Client: The target is a DUF559 domain-containing protein: MPVYIPSRYLGSLNIESKAKVPTKTQSDIKKAHAKLQARIQRNLIGLPPYEQEYLFHPSRKWRMDYAWPDSKLALEVHGGHHTKGRHTRGLGFANDREKMNEAQLLGWIVIEVTTDNIPQMRGWIEHALDIRNGDQ

The starting binder is: DPDFRDLAYVYRALRRRGSSPEEIRRYVRQYTYAYYGAEAGLPSKNGEYDPSQFSPEERRAYEREIDDFLRAQ

Folding the sequences together gives this model.
Amino acid sequence: MPVYIPSRYLGSLNIESKAKVPTKTQSDIKKAHAKLQARIQRNLIGLPPYEQEYLFHPSRKWRMDYAWPDSKLALEVHGGHHTKGRHTRGLGFANDREKMNEAQLLGWIVIEVTTDNIPQMRGWIEHALDIRNGDQ
Amino acid sequence: DPDFRDLAYVYRALRRRGSSPEEIRRYVRQYTYAYYGAEAGLPSKNGEYDPSQFSPEERRAYEREIDDFLRAQ
């Protein structure tokens, strides 16, 4: 059922510009990023302790979002940052491929998630931990 | 609710590992308090929230939600 709005309400919107506030889009992006990180962490409850922003490479400043270093297992979360200039991020894409290749060559399993596959994330991490335990 | 879908996946993973019903309830409680703590902007310790950060009324409501979730599984 549509809601009726009296005509007199529409006429009262003749108002000049208000003082600036942060754009709803930027505030929403920051809140979404924080909510994404909190959601990831809730899905890790009961797993072994992890490290955040872990430096895994001997000479490059690459960081894993989440890491279990004793198992050489990492979790990378995609979609936590707003992406301005996404048509120009070819170098960022290539750098990420180098990071992942070098992680694999150093013996890391890297699990990567977006918001769409977070529900499967725990199963993948548990499977990777089982692989590491089986290597013993 | 997408977030409760996540909790269902966590529940099933804990079942597959052979976690006891008491352990599963403990983790489901931890998840529930972490959800509401993050929504309220409360400080955490490594992603964990102390129940004392919530009012008695909030804790009672969350415990009912935990019971309802577990019953539905």

Consultant: Every structure here is computed, and every gain, loss or tie is an estimate rather than a measurement.

Client: What does P2->E, in the binder's first helix, do in the opening round?

Consultant: It is predicted to bind better and becomes the incumbent. P2 only grazes the target's R39, whereas E2 lies against it and forms a salt bridge, which probably explains the gain. Binder D6, Y9 and Y27 also pick up contacts with target P119, Q120 and R122, respectively.

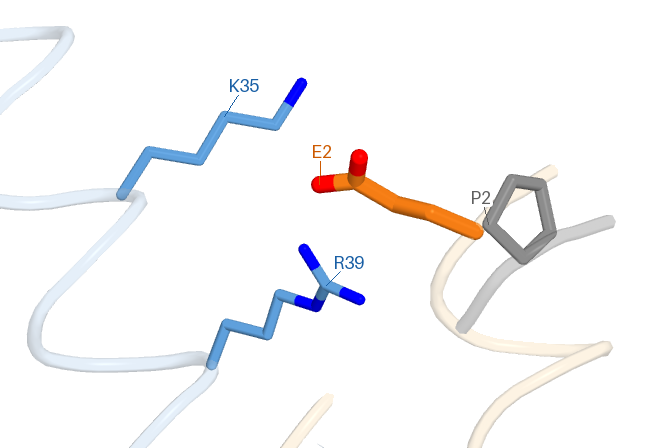
P2->E is shown near target K35 and R39, with the old side chain gray, the new one orange and target residues blue. Here and below, any dashes link polar atoms that lie close in one sampled model; the text counts only contacts that most of the models share.

Client: And E48->M, in the binder's loop?

Consultant: The score is about level, so E48 stays. Methionine rests against target I45, where glutamate only brushes I45 and G46. The added hydrophobic contact brings no apparent benefit.

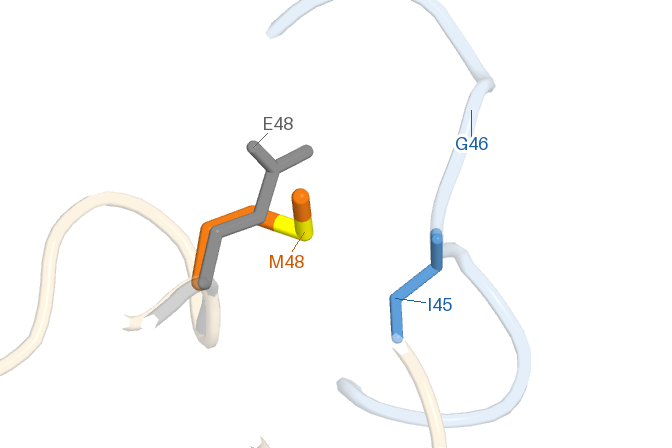
E48->M is shown with target I45 and G46.

Client: How about L14->F in the first helix?

Consultant: This design is superior by the score and takes over as incumbent. Leucine hardly reaches target R122, while phenylalanine settles against it. A broad aromatic ring plausibly suits arginine's long chain and flat charged tip.

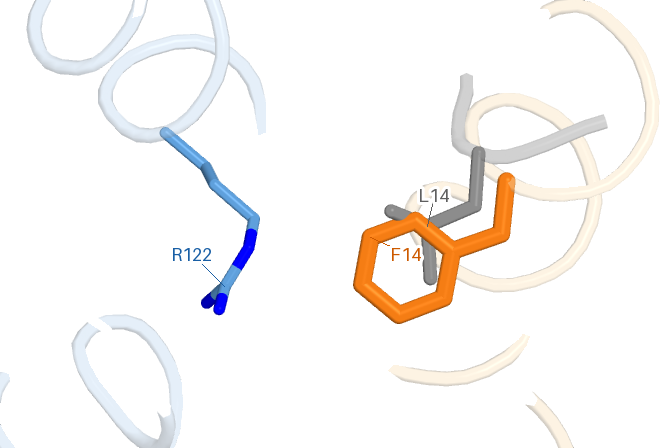
L14->F is shown with target R122.

Client: What happens with D6->S, in the same helix?

Consultant: It is predicted to bind far worse. D6 forms a salt bridge with target R39, hydrogen-bonds to N43 and sits against N43 and P119. Serine keeps only the hydrogen bond. The binder shifts, and its F14 and N46 lose hold of target R122 and Y50. Missing charge or missing bulk could be responsible.

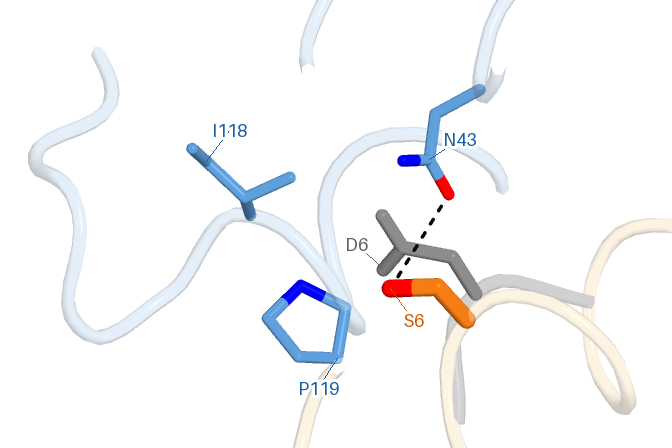
D6->S is shown with target N43, I118 and P119, the old binder overlaid on the new pose.

Client: And D6->N?

Consultant: That is also expected to be a much weaker binder, so D6 remains. Asparagine is about aspartate's size, hydrogen-bonds to target R39 and N43 and still touches P119, but cannot form the salt bridge. Together, the two swaps suggest that the negative charge is what counts.

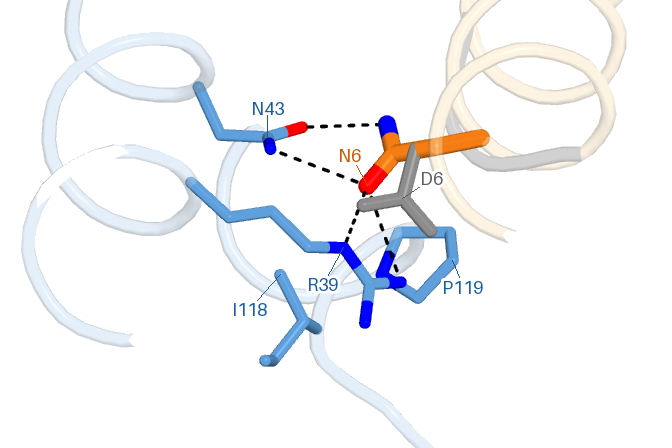
D6->N is shown with target R39, N43, I118 and P119, the old binder overlaid on the new pose.

Client: In the second helix, what about Y27->D?

Consultant: The swap is predicted to be very damaging. Tyrosine spans target I45 and R122, while aspartate reaches only I45. Binder V10 and R17 gain contacts, but D6, Y9 and N46 lose some. A short, charged side chain seems a poor substitute for a ring beside hydrophobic I45.

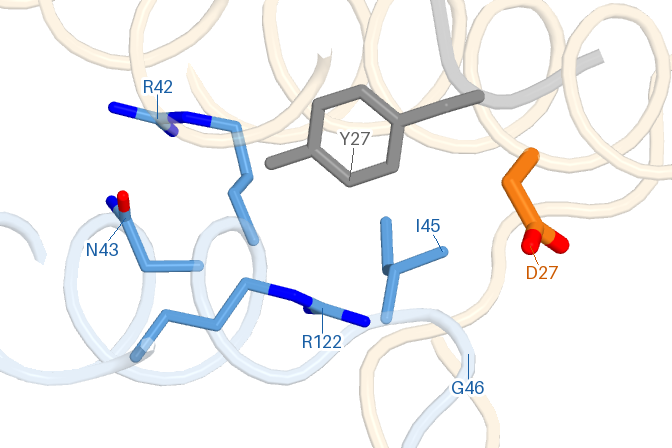
Y27->D is shown with target R42, N43, I45, G46 and R122.

Client: How does Y9->E fare in the first helix?

Consultant: It is far inferior by the score. Y9 covers target P119 and Q120. Glutamate retains only P119, and binder D6 loses its own contact with that proline. Aromatic rings stack well on proline, which a carboxylate probably cannot imitate.

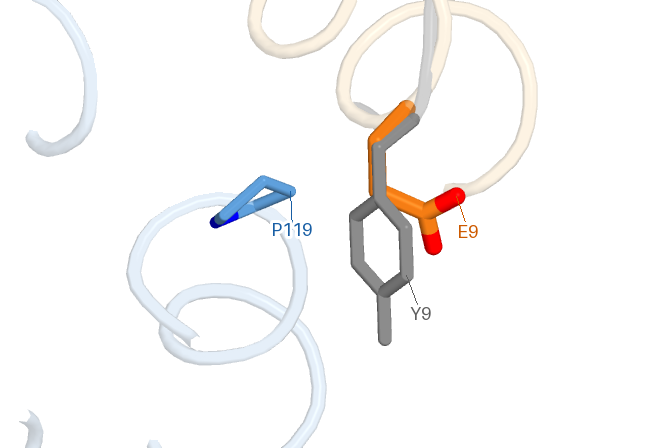
Y9->E is shown with target P119, the old binder overlaid on the new pose.

Client: And Y9->S?

Consultant: It is predicted to bind worse, though less severely than the glutamate variant, and Y9 is kept. Serine scarcely meets target P119 and misses Q120. The binder shifts, separating its D6 from P119 and its N46 from target Y50. Losing the ring seems costly in both cases, and a charge may add to the cost.

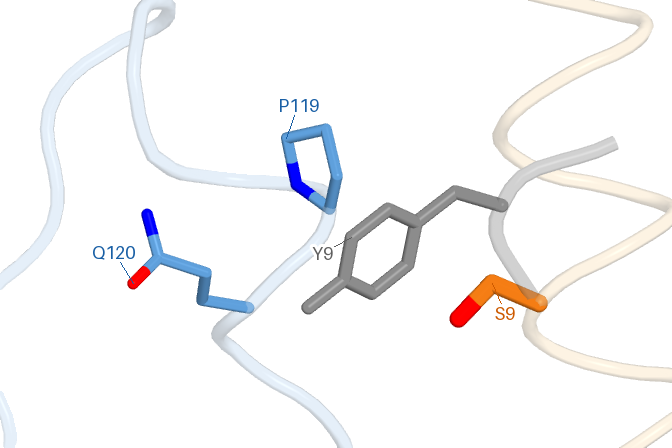
Y9->S is shown with target P119 and Q120.

Client: What comes of F4->Y, also in the first helix?

Consultant: It is predicted to be advantageous and gives the new incumbent. Neither ring makes lasting contact with the target, so direct contacts don't explain this. Elsewhere, binder Y27 gains a hydrogen bond to the backbone of target R42, and binder N46 meets target P49. Any effect is presumably indirect.

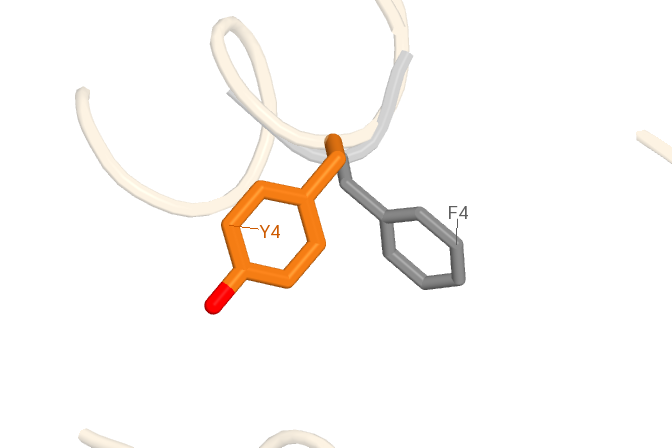
F4->Y is shown with no target residue near enough to draw.

Client: Back at position 2, what about E2->D?

Consultant: It is predicted to be tolerated, with no real change, and E2 stays. Aspartate preserves both the close contact and the salt bridge with target R39, although binder Y27 loses its bond to the target backbone. Either acid appears to serve here.

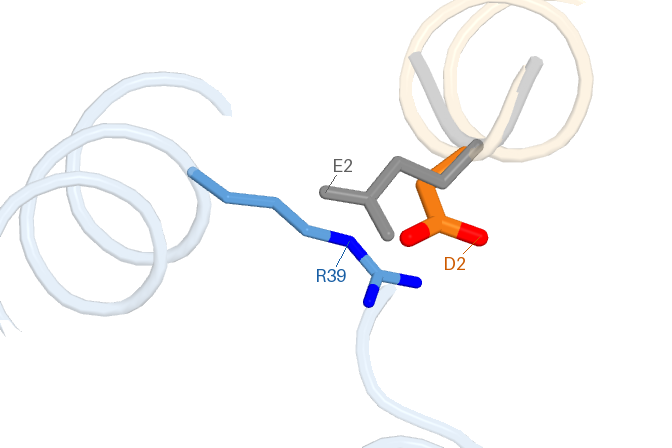
E2->D is shown with target R39, the old binder overlaid on the new pose.

Client: And next door, D3->I?

Consultant: A far weaker binder is expected. D3 forms a salt bridge with target R42, whereas isoleucine finds no stable partner and the binder adopts a different pose. That charge pair likely helps fix the binder's orientation.

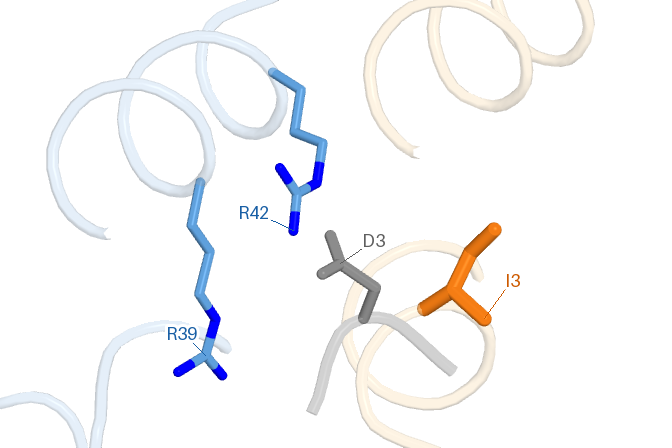
D3->I is shown with target R39 and R42.

Client: What does A34->L do in the second helix?

Consultant: The result is greatly inferior by the score. Alanine sits against target R42. Leucine keeps that contact and adds target I45, as does binder Y31. However, the binder's loop loses contacts: N46 with target P49, and E48 with target I45 and G46. The extra bulk may displace the loop.

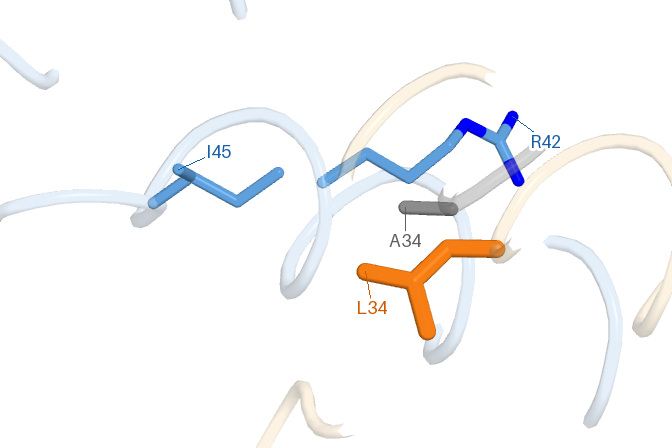
A34->L is shown with target R42 and I45.

Client: In the same helix, how about Y31->L?

Consultant: It is predicted to be severely damaging. Y31 lies against target R42, but with leucine the binder has no reliably predicted placement, so its contacts can't be interpreted. Hydrophobic character alone seems insufficient.

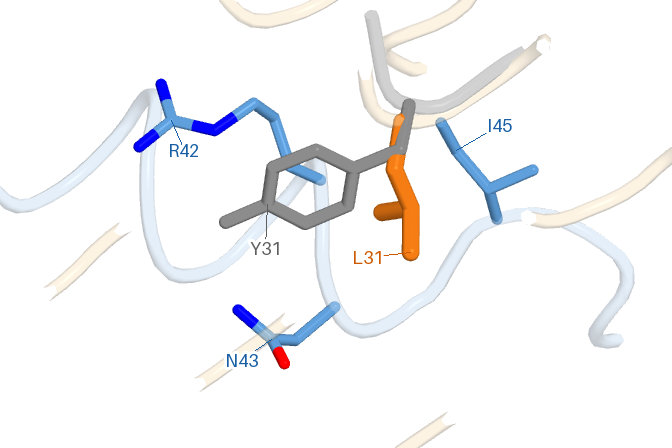
Y31->L is shown with target R42, N43 and I45.

Client: And Y31->Q?

Consultant: This too is predicted to bind much worse, leaving Y31 in place. Glutamine still touches target R42 and hydrogen-bonds to its backbone, while binder Y27 loses its bond there. Since neither replacement matches tyrosine, the ring's shape probably matters.

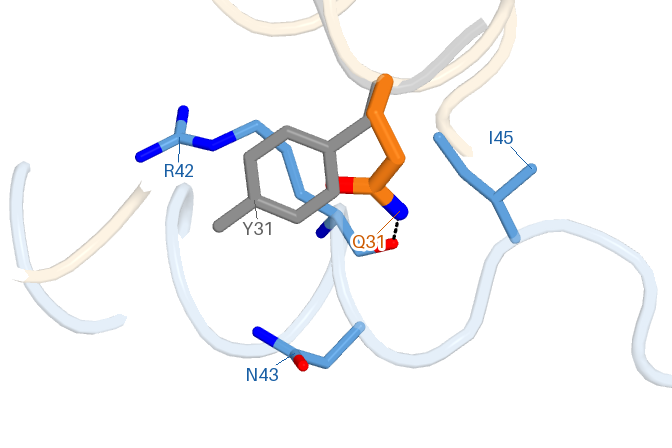
Y31->Q is shown with target R42, N43 and I45.

Client: What is the result for G47->R, in the loop?

Consultant: It is expected to be a weaker binder, so G47 is retained. Glycine only skims target Q41, I45 and Y50. Arginine hydrogen-bonds to target Q41, Y50 and Q52 and leans on Y50, but binder Y27, N46 and E48 each lose a contact. The loop may need glycine's flexibility or small size more than those new bonds.

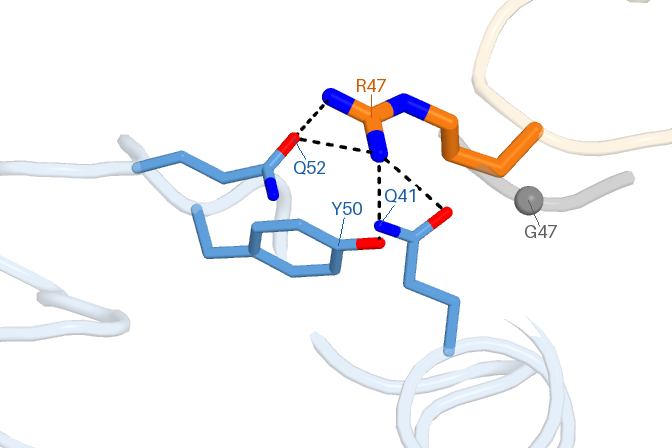
G47->R is shown with target Q41, Y50 and Q52.

Client: Returning to position 34, what about A34->R?

Consultant: Much worse binding is predicted, and A34 stays. Like leucine, arginine reaches target I45 as well as R42, and the same loop contacts disappear, this time with a shift in pose. Two chemically different large residues give similar losses, which points to limited room.

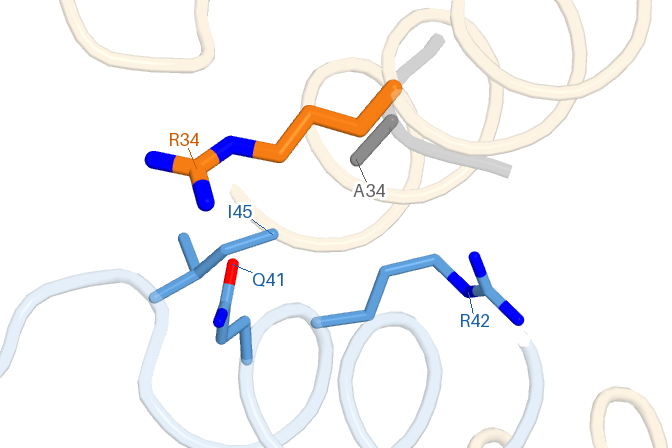
A34->R is shown with target Q41, R42 and I45.

Client: And N46->Y, in the loop?

Consultant: It roughly ties by the score, so the incumbent holds. Both residues rest against target P49 and Y50, and the tyrosine variant adds a backbone hydrogen bond to Y50. This spot seems to accept a ring without rewarding it.

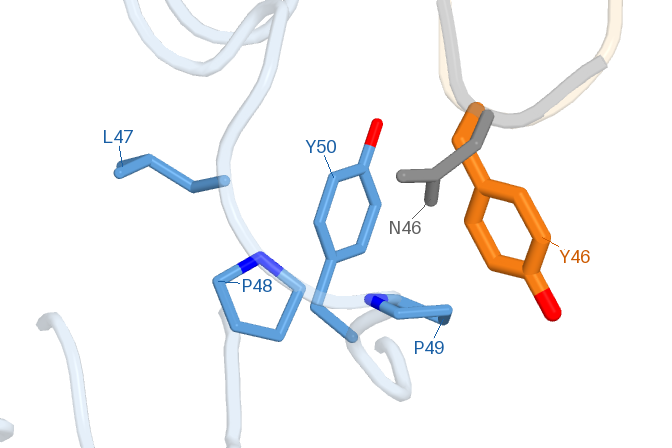
N46->Y is shown with target L47, P48, P49 and Y50.

Client: Which design is best overall?

Consultant: The one carrying P2->E, L14->F and F4->Y. It is far superior to the start by the score, and its interface is predicted with confidence: DEDYRDLAYVYRAFRRRGSSPEEIRRYVRQYTYAYYGAEAGLPSKNGEYDPSQFSPEERRAYEREIDDFLRAQ

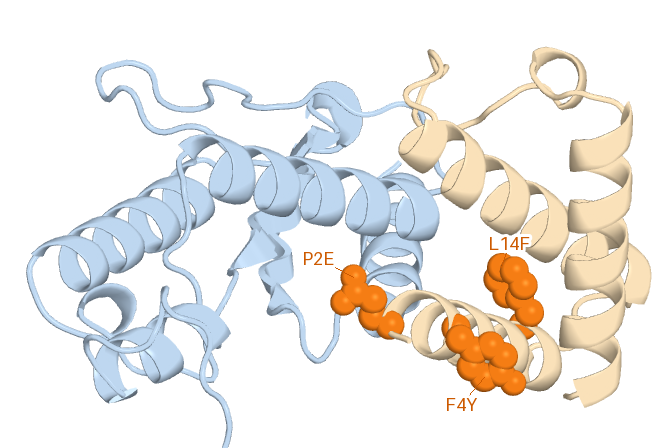
The final complex is shown with the target pale blue, the binder pale orange and the changed side chains as orange spheres.

Client: So what does this target want from a binder?

Consultant: The predictions favor acids facing its R39 and R42: either acid at binder position 2, and aspartate at 3 and 6. They also favor aromatic rings, with binder Y9 on target P119 and Q120, F14 on R122, Y27 across I45 and R122, and Y31 on R42. Binder Y4 helps for unclear reasons. Binder R17, Q30 and Y35 contact target E126, I45 and R42, respectively, but remain untested.

Binder positions 34 and 47 appear best kept as alanine and glycine, while 46 and 48 allow some variation. The predictions argue against removing the charges at 3 and 6, replacing the interface tyrosines with non-aromatic residues, or adding bulk that gains local contacts at the loop's expense.